The target is a peptidase C15, pyroglutamyl peptidase I-like protein from leotiomyceta.

Target sequence: MAQFMRFWPFLTPCKLPFLNRQCPLASERGMLREKEYQVVVTACAPFKENERNPTQDVKLKLPDRIEREGHIPINITKYHNDLRNVITDMDIIPKLWSGEKKVYDPGCEQGQKLYIDAMLHLGMNFSDVWQVEKQARRDGYDWVGDDGVPLPKHNGSKGRRWEGLPEVLKPVFDVEHVVKKLHKELPNTPTQTSTDAGLMYCEFIFYTSLATLFRAKEIPRVLFLHHAGKKTTKQDIEEGAEVAVSVICSMIDQLESLHSALLQHNETHEGHL

Starting binder: MSDDIEELEDELQALLLEAFQAVIASGDIEKVGKELMIFIDRFLSDDDMTEEELEEAIDLLREFVEVFEEENKKR

Co-folded model of the target and the binder:
């Protein structure tokens, strides 16, 4: 039942480092996620008074698949609905992480599931710089969603949705390294890290996704990329898609390195003592 | 399980995820990841942990995180 135990076998009650199933995917390599990583990309709806949120166009511009020589291919699933309604998005984000294919395609058979290796949320800021977010805050929202529902200001109190969760949640990724690679690959594209996602709808989405993984005891394998909101031309959309592709590749590469390091430890544990 | 135990488990979870982040950000993922796994094997139980065991694990893991986060800033 607890799917998170496939990724944290050494945190379960029965965990010893040298069990062959320390990483269920690795121990079943003939049944490995079948030769591709699964990445989900979401985008945000326009603000009511903005006629356009470029992230929908960026999402549509992304390739359906990234193939790199010598790498496992990456499949990109572009979630079809916009994220923007407080209550609806709090319900949808956990469903996206569940991997139930009905969430992505209502015509699919009941019970079909796919493991989601990583998720990238796209939103717009109000500047001419792309930002990769390093964290999201639980509390302090002072905004009303498009559905007229205020974003909750206090979410950690008793009886609230995020009772007891950390005031700040962070993704597992080294965001500084993600941006360092962006500077190398796209030297003319202004990108930076950020610790302030704005305490509006975008940060709410990011925290909700991080909190979902925290409660599930899963690696927080999600990032939020702010598209430079002032950059709305067709060329800017193409540039935003290039940024997103680089971020996705960095996310997968970092996850591969982490998993490889953990597997190597389990193979050599007996020699350690 | 008491509210105190649950709060400690959540804190341990948060620190463990910070530790994985510190591993990824290190200049030597294999070495730092191995040190984290040694900690996990030694101080984290596969059964329910007592409040005292959780407090000890939290203190040690916080030190691990602080050391390697500081080292990562120097890179």
């Amino acid at each position: 039942m607890a799917q998170f135990m496939r990724f944290w076998p050494f945190l379960t009650p029965c965990k010893l480092p040298f069990l062959n199933r320390q990483c269920p995917l690795a121990s079943e390599r003939g049944m490995l996620r079948e030769k591709e990583y699964q990445v989900v990309v979401t985008a945000c709806a326009p603000f009511k008074e903005n006629e356009r949120n470029p992230t929908q166009d960026v999402k549509l511009k992304l390739p359906d698949r990234i193939e790199r020589e010598g790498h496992i291919p990456i499949n990109i699933t572009k979630y079809h609905n916009d994220l923007r309604n407080v209550i609806t998005d709090m319900d949808i984000i956990p469903k996206l992480w569940s991997g139930e294919k009905k969430v992505y395609d209502p015509g699919c058979e009941q019970g079909q599931k796919l493991y989601i290796d990583a998720m990238l949320h796209l939103g717009m800021n109000f500047s001419d710089v792309w930002q990769v977010e390093k964290q999201a805050r639980r509390d302090g929202y002072d905004w009303v969603g498009d559905d007229g529902v205020p974003l909750p200001k206090h979410n950690g109190s008793k009886g609230r949705r995020w009772e007891g969760l950390p005031e700040v949640l962070k993704p597992v990724f080294d965001v500084e390294h993600v941006v360092k690679k962006l500077h190398k690959e796209l030297p003319n594209t202004p990108t930076q890290t950020s610790t302030d996602a704005g305490l509006m709808y975008c940060e709410f989405i990011f925290y909700t996704s991080l909190a979902t993984l925290f409660r599930a005891k899963e690696i927080p394998r999600v990032l939020f990329l702010h598209h430079a909101g002032k950059k709305t031309t067709k060329q800017d959309i193409e540039e935003g898609a290039e940024v997103a592709v680089s971020v996705i590749c960095s996310m997968i590469d970092q996850l591969e390195s982490l998993h490889s390091a953990l597997l190597q430890h389990n193979e050599t544990h007996e020699g350690h003592l | 399980m008491s509210d105190d135990i649950e709060e400690l488990e959540d804190e341990l979870q948060a620190l463990l995820l910070e530790a994985f982040q510190a591993v990824i950000a290190s200049g030597d993922i294999e070495k730092v990841g191995k040190e984290l796994m040694i900690f996990i094997d030694r101080f984290l139980s596969d059964d329910d942990m007592t409040e005292e065991e959780l407090e000890e694990a939290i203190d040690l893991l916080r030190e691990f995180v602080e050391v390697f986060e500081e080292e990562n800033k120097k890179r």

All structures and binding effects described here were computed, and only experiments could confirm them.

The first step, Glu30Lys in the binder's second helix, brought a large predicted gain and was kept. Both side chains only grazed the target's Ala261 and Gln264, although the binder's Val23 now rested against target Leu258. Reversing a charge on this acidic binder may have helped it settle, but the contacts hardly explained so large an effect.

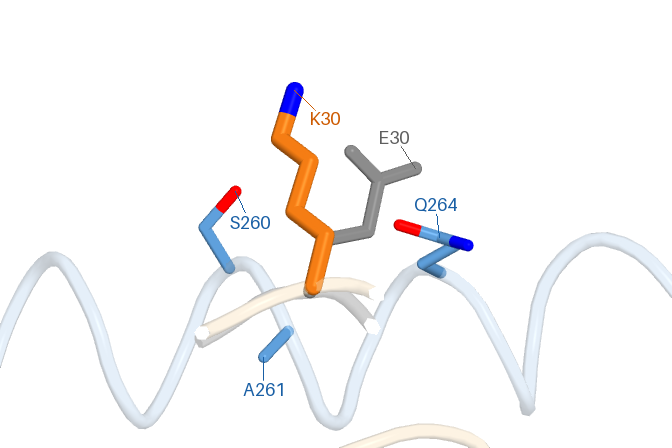
Glu30Lys near target Ser260, Ala261 and Gln264, with the old side chain gray, the new one orange and the target's residues blue. In every panel, a dashed line is a polar contact in that particular model; the text goes by what most predictions agree on, which may be fewer bonds.

With Gln21Asn, in the first helix, predicted affinity fell sharply, and the edit was dropped. Gln21 had hydrogen-bonded to the backbone of target Pro171 and Phe173 while lying against Val172. With asparagine, the binder could not be placed reliably. Asparagine offers the same amide on a side chain one carbon shorter, so it probably could not reach that target loop.

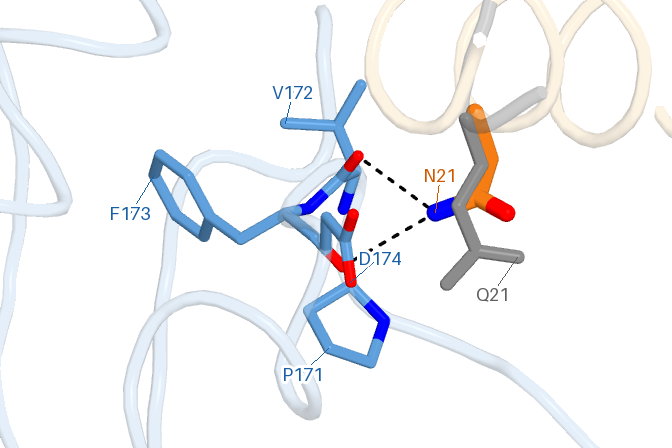
Gln21Asn beside target Pro171, Val172, Phe173 and Asp174.

Lys30Glu/Asp46Pro was predicted to impair binding and was also dropped. Position 30 still skimmed target Ala261 and Gln264. The binder sat differently, and loop position 46 traded a faint contact with target Thr12 for faint ones with Met5 and Arg6. Undoing the first edit could account for the loss, leaving the proline's own effect unknown.

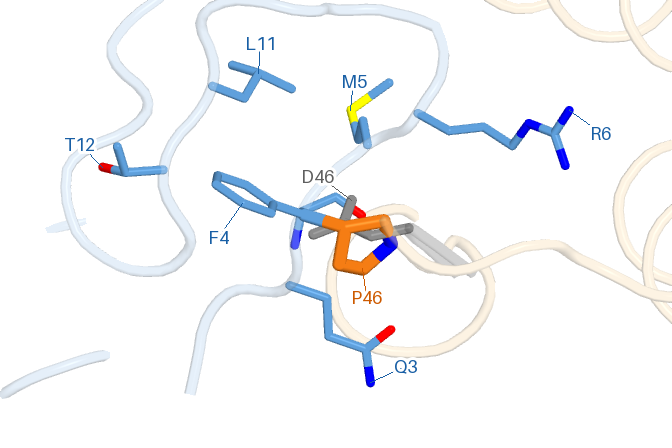
Asp46Pro near target Met5, Arg6, Leu11 and Thr12.

Glu6Phe left predicted affinity about where it was and was not adopted. Neither residue made lasting contact with the target, so the aromatic ring apparently found nothing to bury itself against. The binder moved, bringing its Phe20 against target Ile219, to no clear benefit.

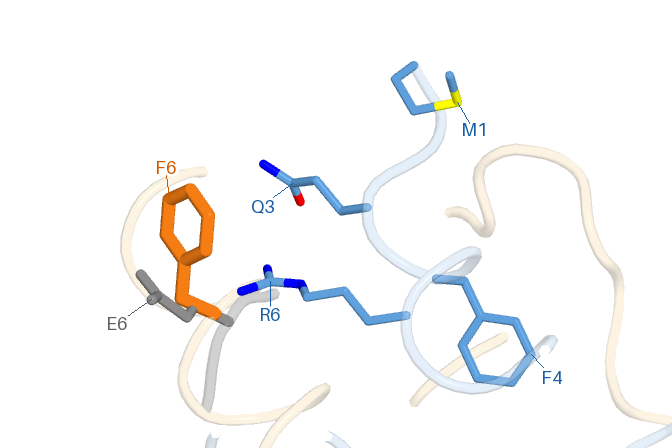
Glu6Phe with target Met1, Gln3, Phe4 and Arg6.

Ala14Met/Ala25Ser/Gly27Lys was expected to be a stronger binder and became the best design so far. Ala14 had scarcely reached target Phe214, whereas the longer, nonpolar methionine lay against both Phe214 and Pro166 in the repositioned complex. Ser25 kept alanine's contact with target Asp174 and added a hydrogen bond to it. Lys27, in a loop, stayed clear of the target as glycine had. Fuller hydrophobic packing and the new bond were both plausible contributors, though neither was tested alone.

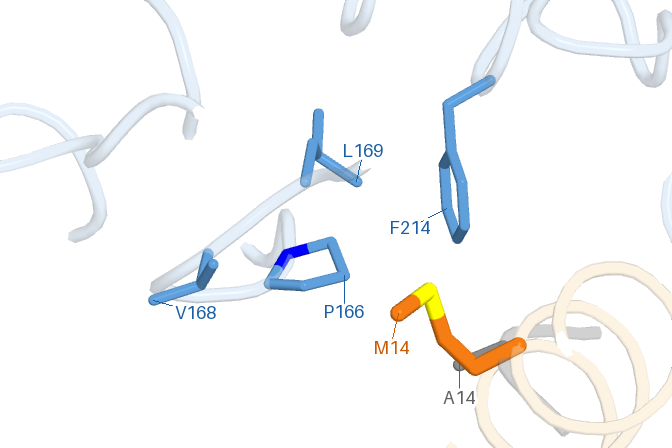
Ala14Met among target Pro166, Val168, Leu169 and Phe214.

Predicted affinity rose again with Leu17Thr/Met37Arg, and both edits were carried forward. Leu17 had touched target Trp8, Phe214 and Pro220, of which the smaller threonine retained only Pro220. Arg37 gave up methionine's contact with target His265 but stayed against Leu262 and hydrogen-bonded to its backbone. As the binder resettled, its Leu36 also met Leu262, while its Gln13 lost hydrogen bonds to target Phe214 and Lys217 and its Ser25 fitted less closely against Asp174. A better seat for the second helix may have outweighed these losses, but the credit belonged to the pair.

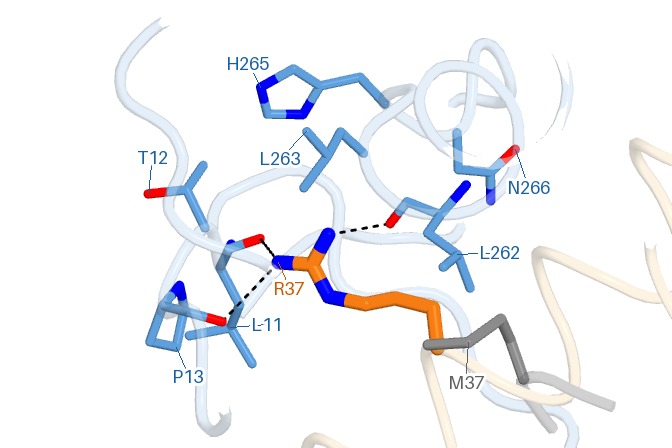
Met37Arg near target Leu262, Leu263, His265 and Asn266.

Asp41Glu/Phe43Leu/Glu63Gln made little predicted difference and was set aside. Although the binder's placement changed, none of these positions in the second and third helices engaged the target before or after, which probably explained the indifference.

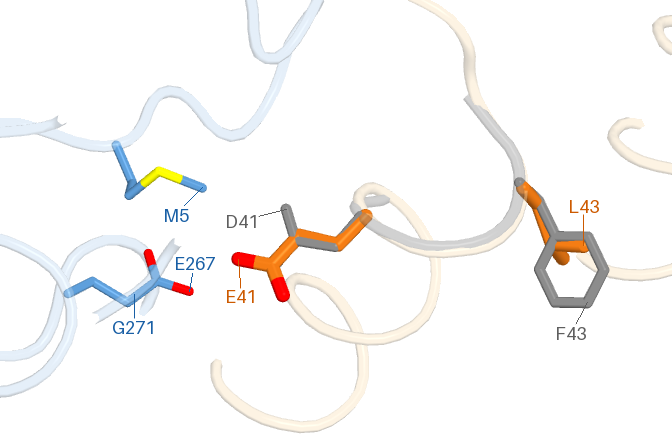
Asp41Glu and Phe43Leu with target Met5, Glu267 and Gly271, the old binder overlaid on the new pose.

Arg37Met/Ile38Glu was an about equal predicted binder, so Arg37 and Ile38 stayed. Methionine exchanged the backbone hydrogen bond to target Leu262 for renewed contact with His265, while still touching Leu262. Glu38 brushed His265, where isoleucine had no stable partner, and the binder's Leu36 slipped off Leu262. Unless Glu38 was compensating, the arginine's hydrogen bond was dispensable, which cautions against assigning it the earlier gain.

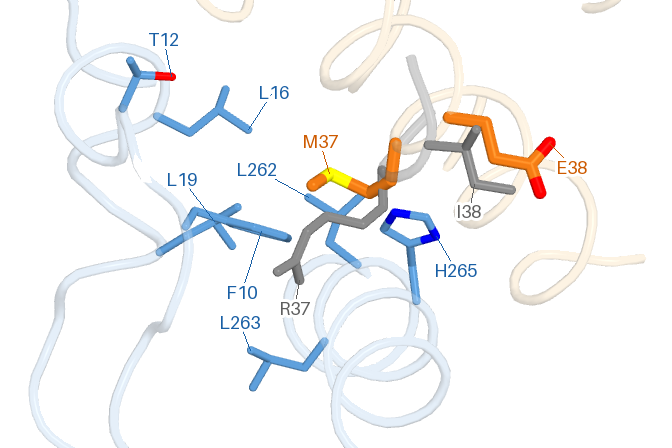
Arg37Met and Ile38Glu with target Leu262, Leu263 and His265.

Asp10Asn/Phe20Met was predicted to improve binding and became the best design so far. Asn10 preserved aspartate's contact with target Phe214 and hydrogen-bonded to the backbone of Gly164. An amide can donate such a bond, which a charged carboxylate cannot. Met20 remained against target Phe18, Ile219 and Leu258, reaching Val172 in place of Leu262; its flexible chain may have followed this hydrophobic surface better than a rigid ring. The binder also moved, so that its Gln13 regained the bond to Phe214's backbone and its Ile40 met target Leu16. The two edits' shares could not be separated.

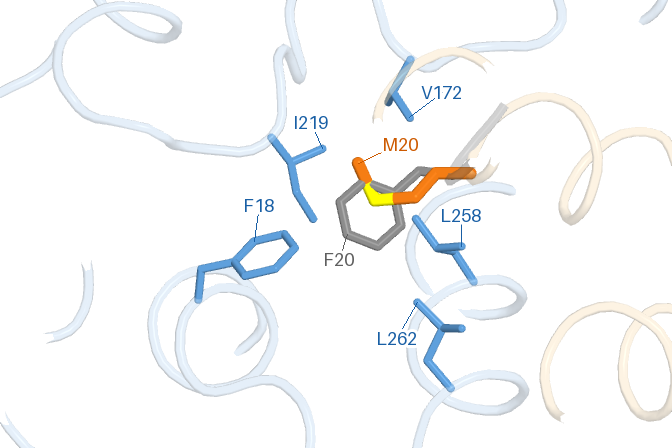
Phe20Met among target Phe18, Val172, Ile219, Leu258 and Leu262.

Predicted affinity held steady with Met14Leu, and methionine was retained. Leucine covered the same target residues, Pro166 and Phe214, suggesting that this site accepted either medium-sized hydrophobic side chain.

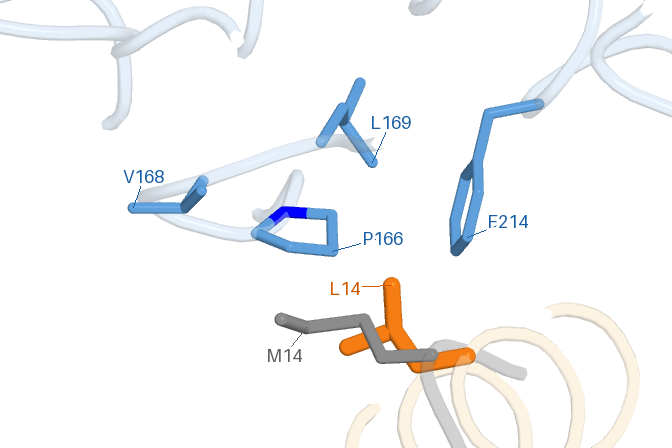
Met14Leu beside target Pro166, Val168, Leu169 and Phe214.

Ile29Lys brought neither a predicted gain nor a loss and was not kept. Both residues leaned on target Ser257 from the second helix. Lysine's carbon chain could presumably stand in for isoleucine while its charge stayed in water.

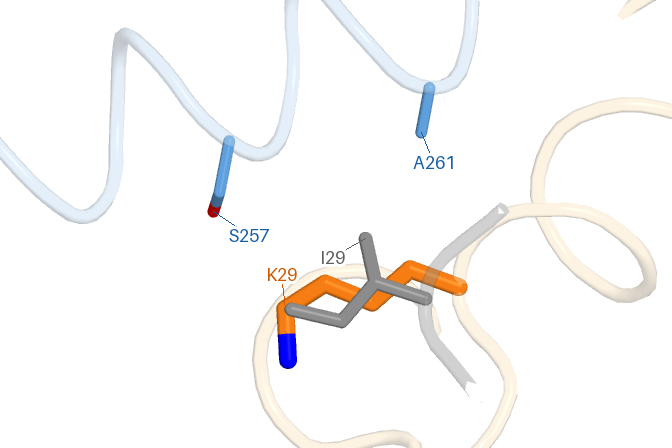
Ile29Lys next to target Ser257 and Ala261.

The next step, Ile29Lys/Ser45Leu, was expected to bind about as well as the best design so far, which stood. Lys29 again met target Ser257. With the binder slightly or otherwise rearranged, loop position 45 went from grazing target Met5 to grazing Leu11, probably too little burial for a leucine to pay off.

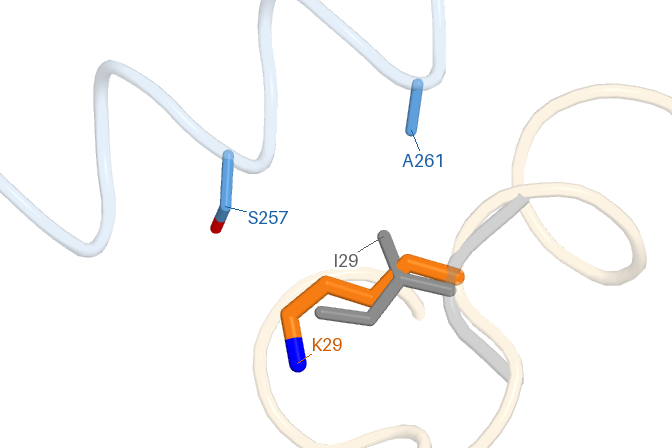
Ile29Lys with target Ser257 and Ala261.

Leu16Trp/Gly33Asn gave a poorer predicted binder and was discarded. Trp16 reached target Leu11, where leucine had had no consistent partner. Gly33 had lain lightly against target Ala261 and Leu262, and asparagine met His265 instead. The binder was displaced: its Met20 left target Ile219, its Ile29 left Ser257, and its Arg37 lost the bond to Leu262. Added bulk at either position may have pushed the helices out of place, so that new contacts came at the cost of established ones.

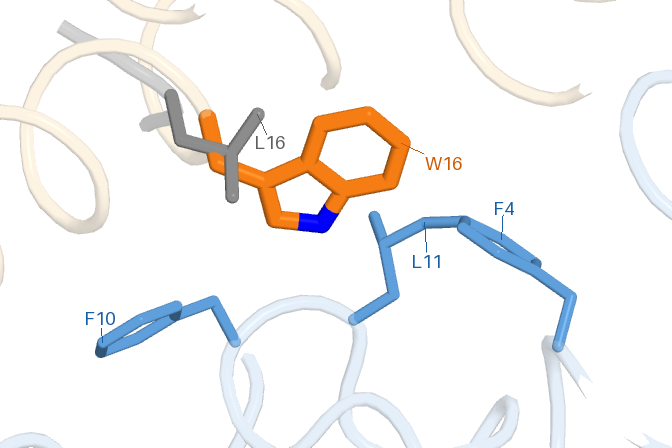
Leu16Trp near target Phe4, Phe10 and Leu11.

Glu9Lys was predicted to leave binding much the same and was not adopted. Glutamate had rested on target Phe4 and lysine rested on Phe7, while the binder's Ile40 moved from target Leu16 to Leu11. The target's N-terminal region seemed to offer interchangeable contacts.

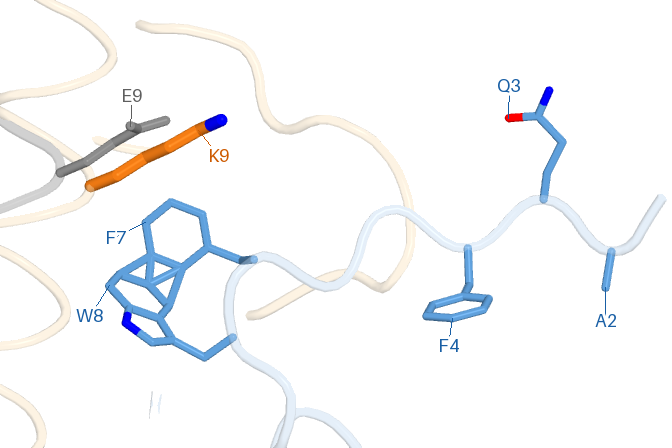
Glu9Lys near target Phe4, Phe7 and Trp8.

Ser45Leu/Asp46Asn produced no clear change in predicted affinity and was left behind. Leu45 skimmed target Thr12 and Pro13 rather than Met5, and Asn46 lost aspartate's faint contacts with target Met5 and Leu11. The binder's Ile40 also parted from target Leu16. These peripheral contacts apparently carried little weight.

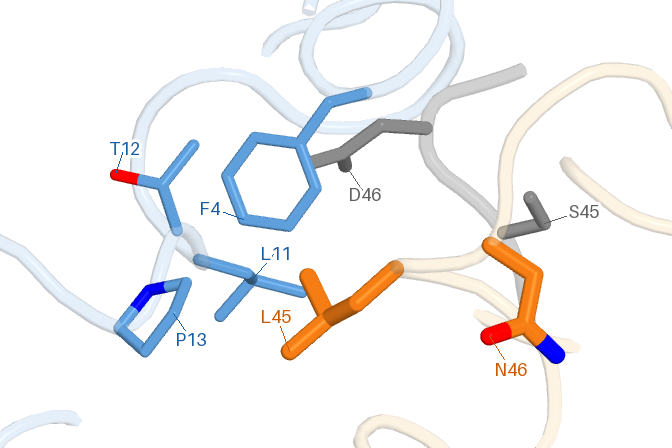
Ser45Leu and Asp46Asn with target Phe4, Leu11, Thr12 and Pro13, the old binder overlaid on the new pose.

With Glu6Arg/Glu9Arg, predicted affinity was essentially unchanged, and neither edit was kept. Position 6 remained out of contact, Arg9 lost glutamate's hold on target Phe4, and the binder's Arg37 picked up target Gln264 as the complex adjusted. Adding positive charge was thus no general route to a predicted gain.

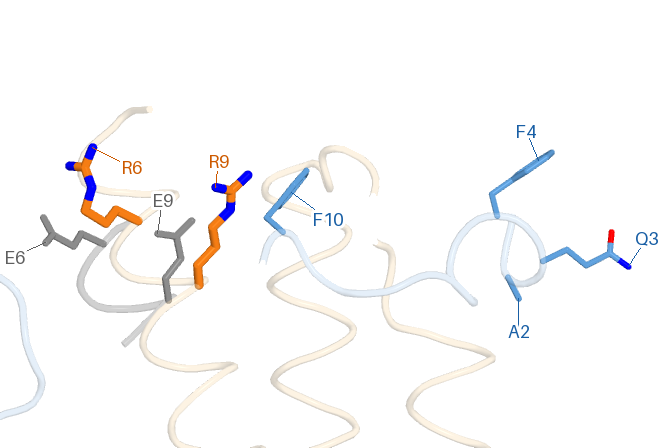
Glu6Arg and Glu9Arg with target Ala2, Gln3, Phe4 and Phe10.

The best design overall carried Asp10Asn/Ala14Met/Leu17Thr/Phe20Met/Ala25Ser/Gly27Lys/Glu30Lys/Met37Arg. It was expected to be a far stronger binder than the starting design, and its interface was modelled with confidence.

Final binder: MSDDIEELENELQMLLTEAMQAVISSKDIKKVGKELRIFIDRFLSDDDMTEEELEEAIDLLREFVEVFEEENKKR

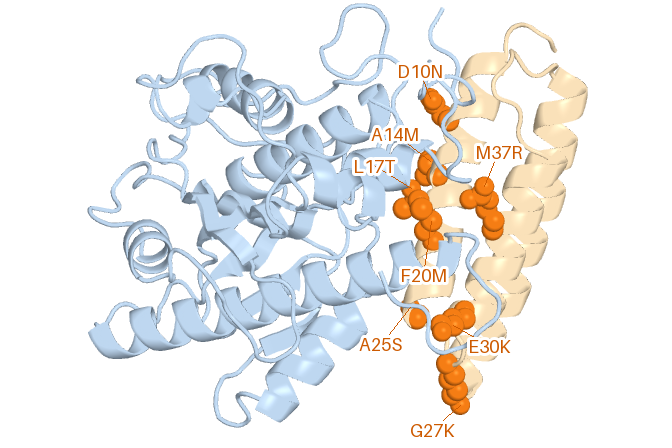
The whole final complex, with the target pale blue, the binder pale orange and the side chains that differ from the start as orange spheres.

For this target, the predictions favored a first helix that combined hydrophobic packing with hydrogen bonds to the target's backbone. The clearest requirement was a full-length glutamine at binder position 21, reaching target Pro171 and Phe173. The binder's Asn10 and Gln13 bonded to the backbone of target Gly164 and Phe214, and its Ser25 to target Asp174. Between these anchors, methionine or leucine at position 14 covered target Pro166 and Phe214, and the small Thr17 met target Pro220. The binder's Met20, Val23 and Ile24 gathered around target Leu258, with Met20 and Ile24 also reaching Val172. Several of these residues arrived in groups, so their individual worth remained uncertain.

On the second helix, the predictions strongly favored lysine over glutamate at position 30. They accepted isoleucine or lysine at 29 against target Ser257, and a long side chain, arginine or methionine, at 37 against target Leu262. They argued against shortening Gln21, restoring Glu30, or enlarging positions 16 and 33 together, and showed little reward for the edits tried at binder positions 6, 9, 45 and 46.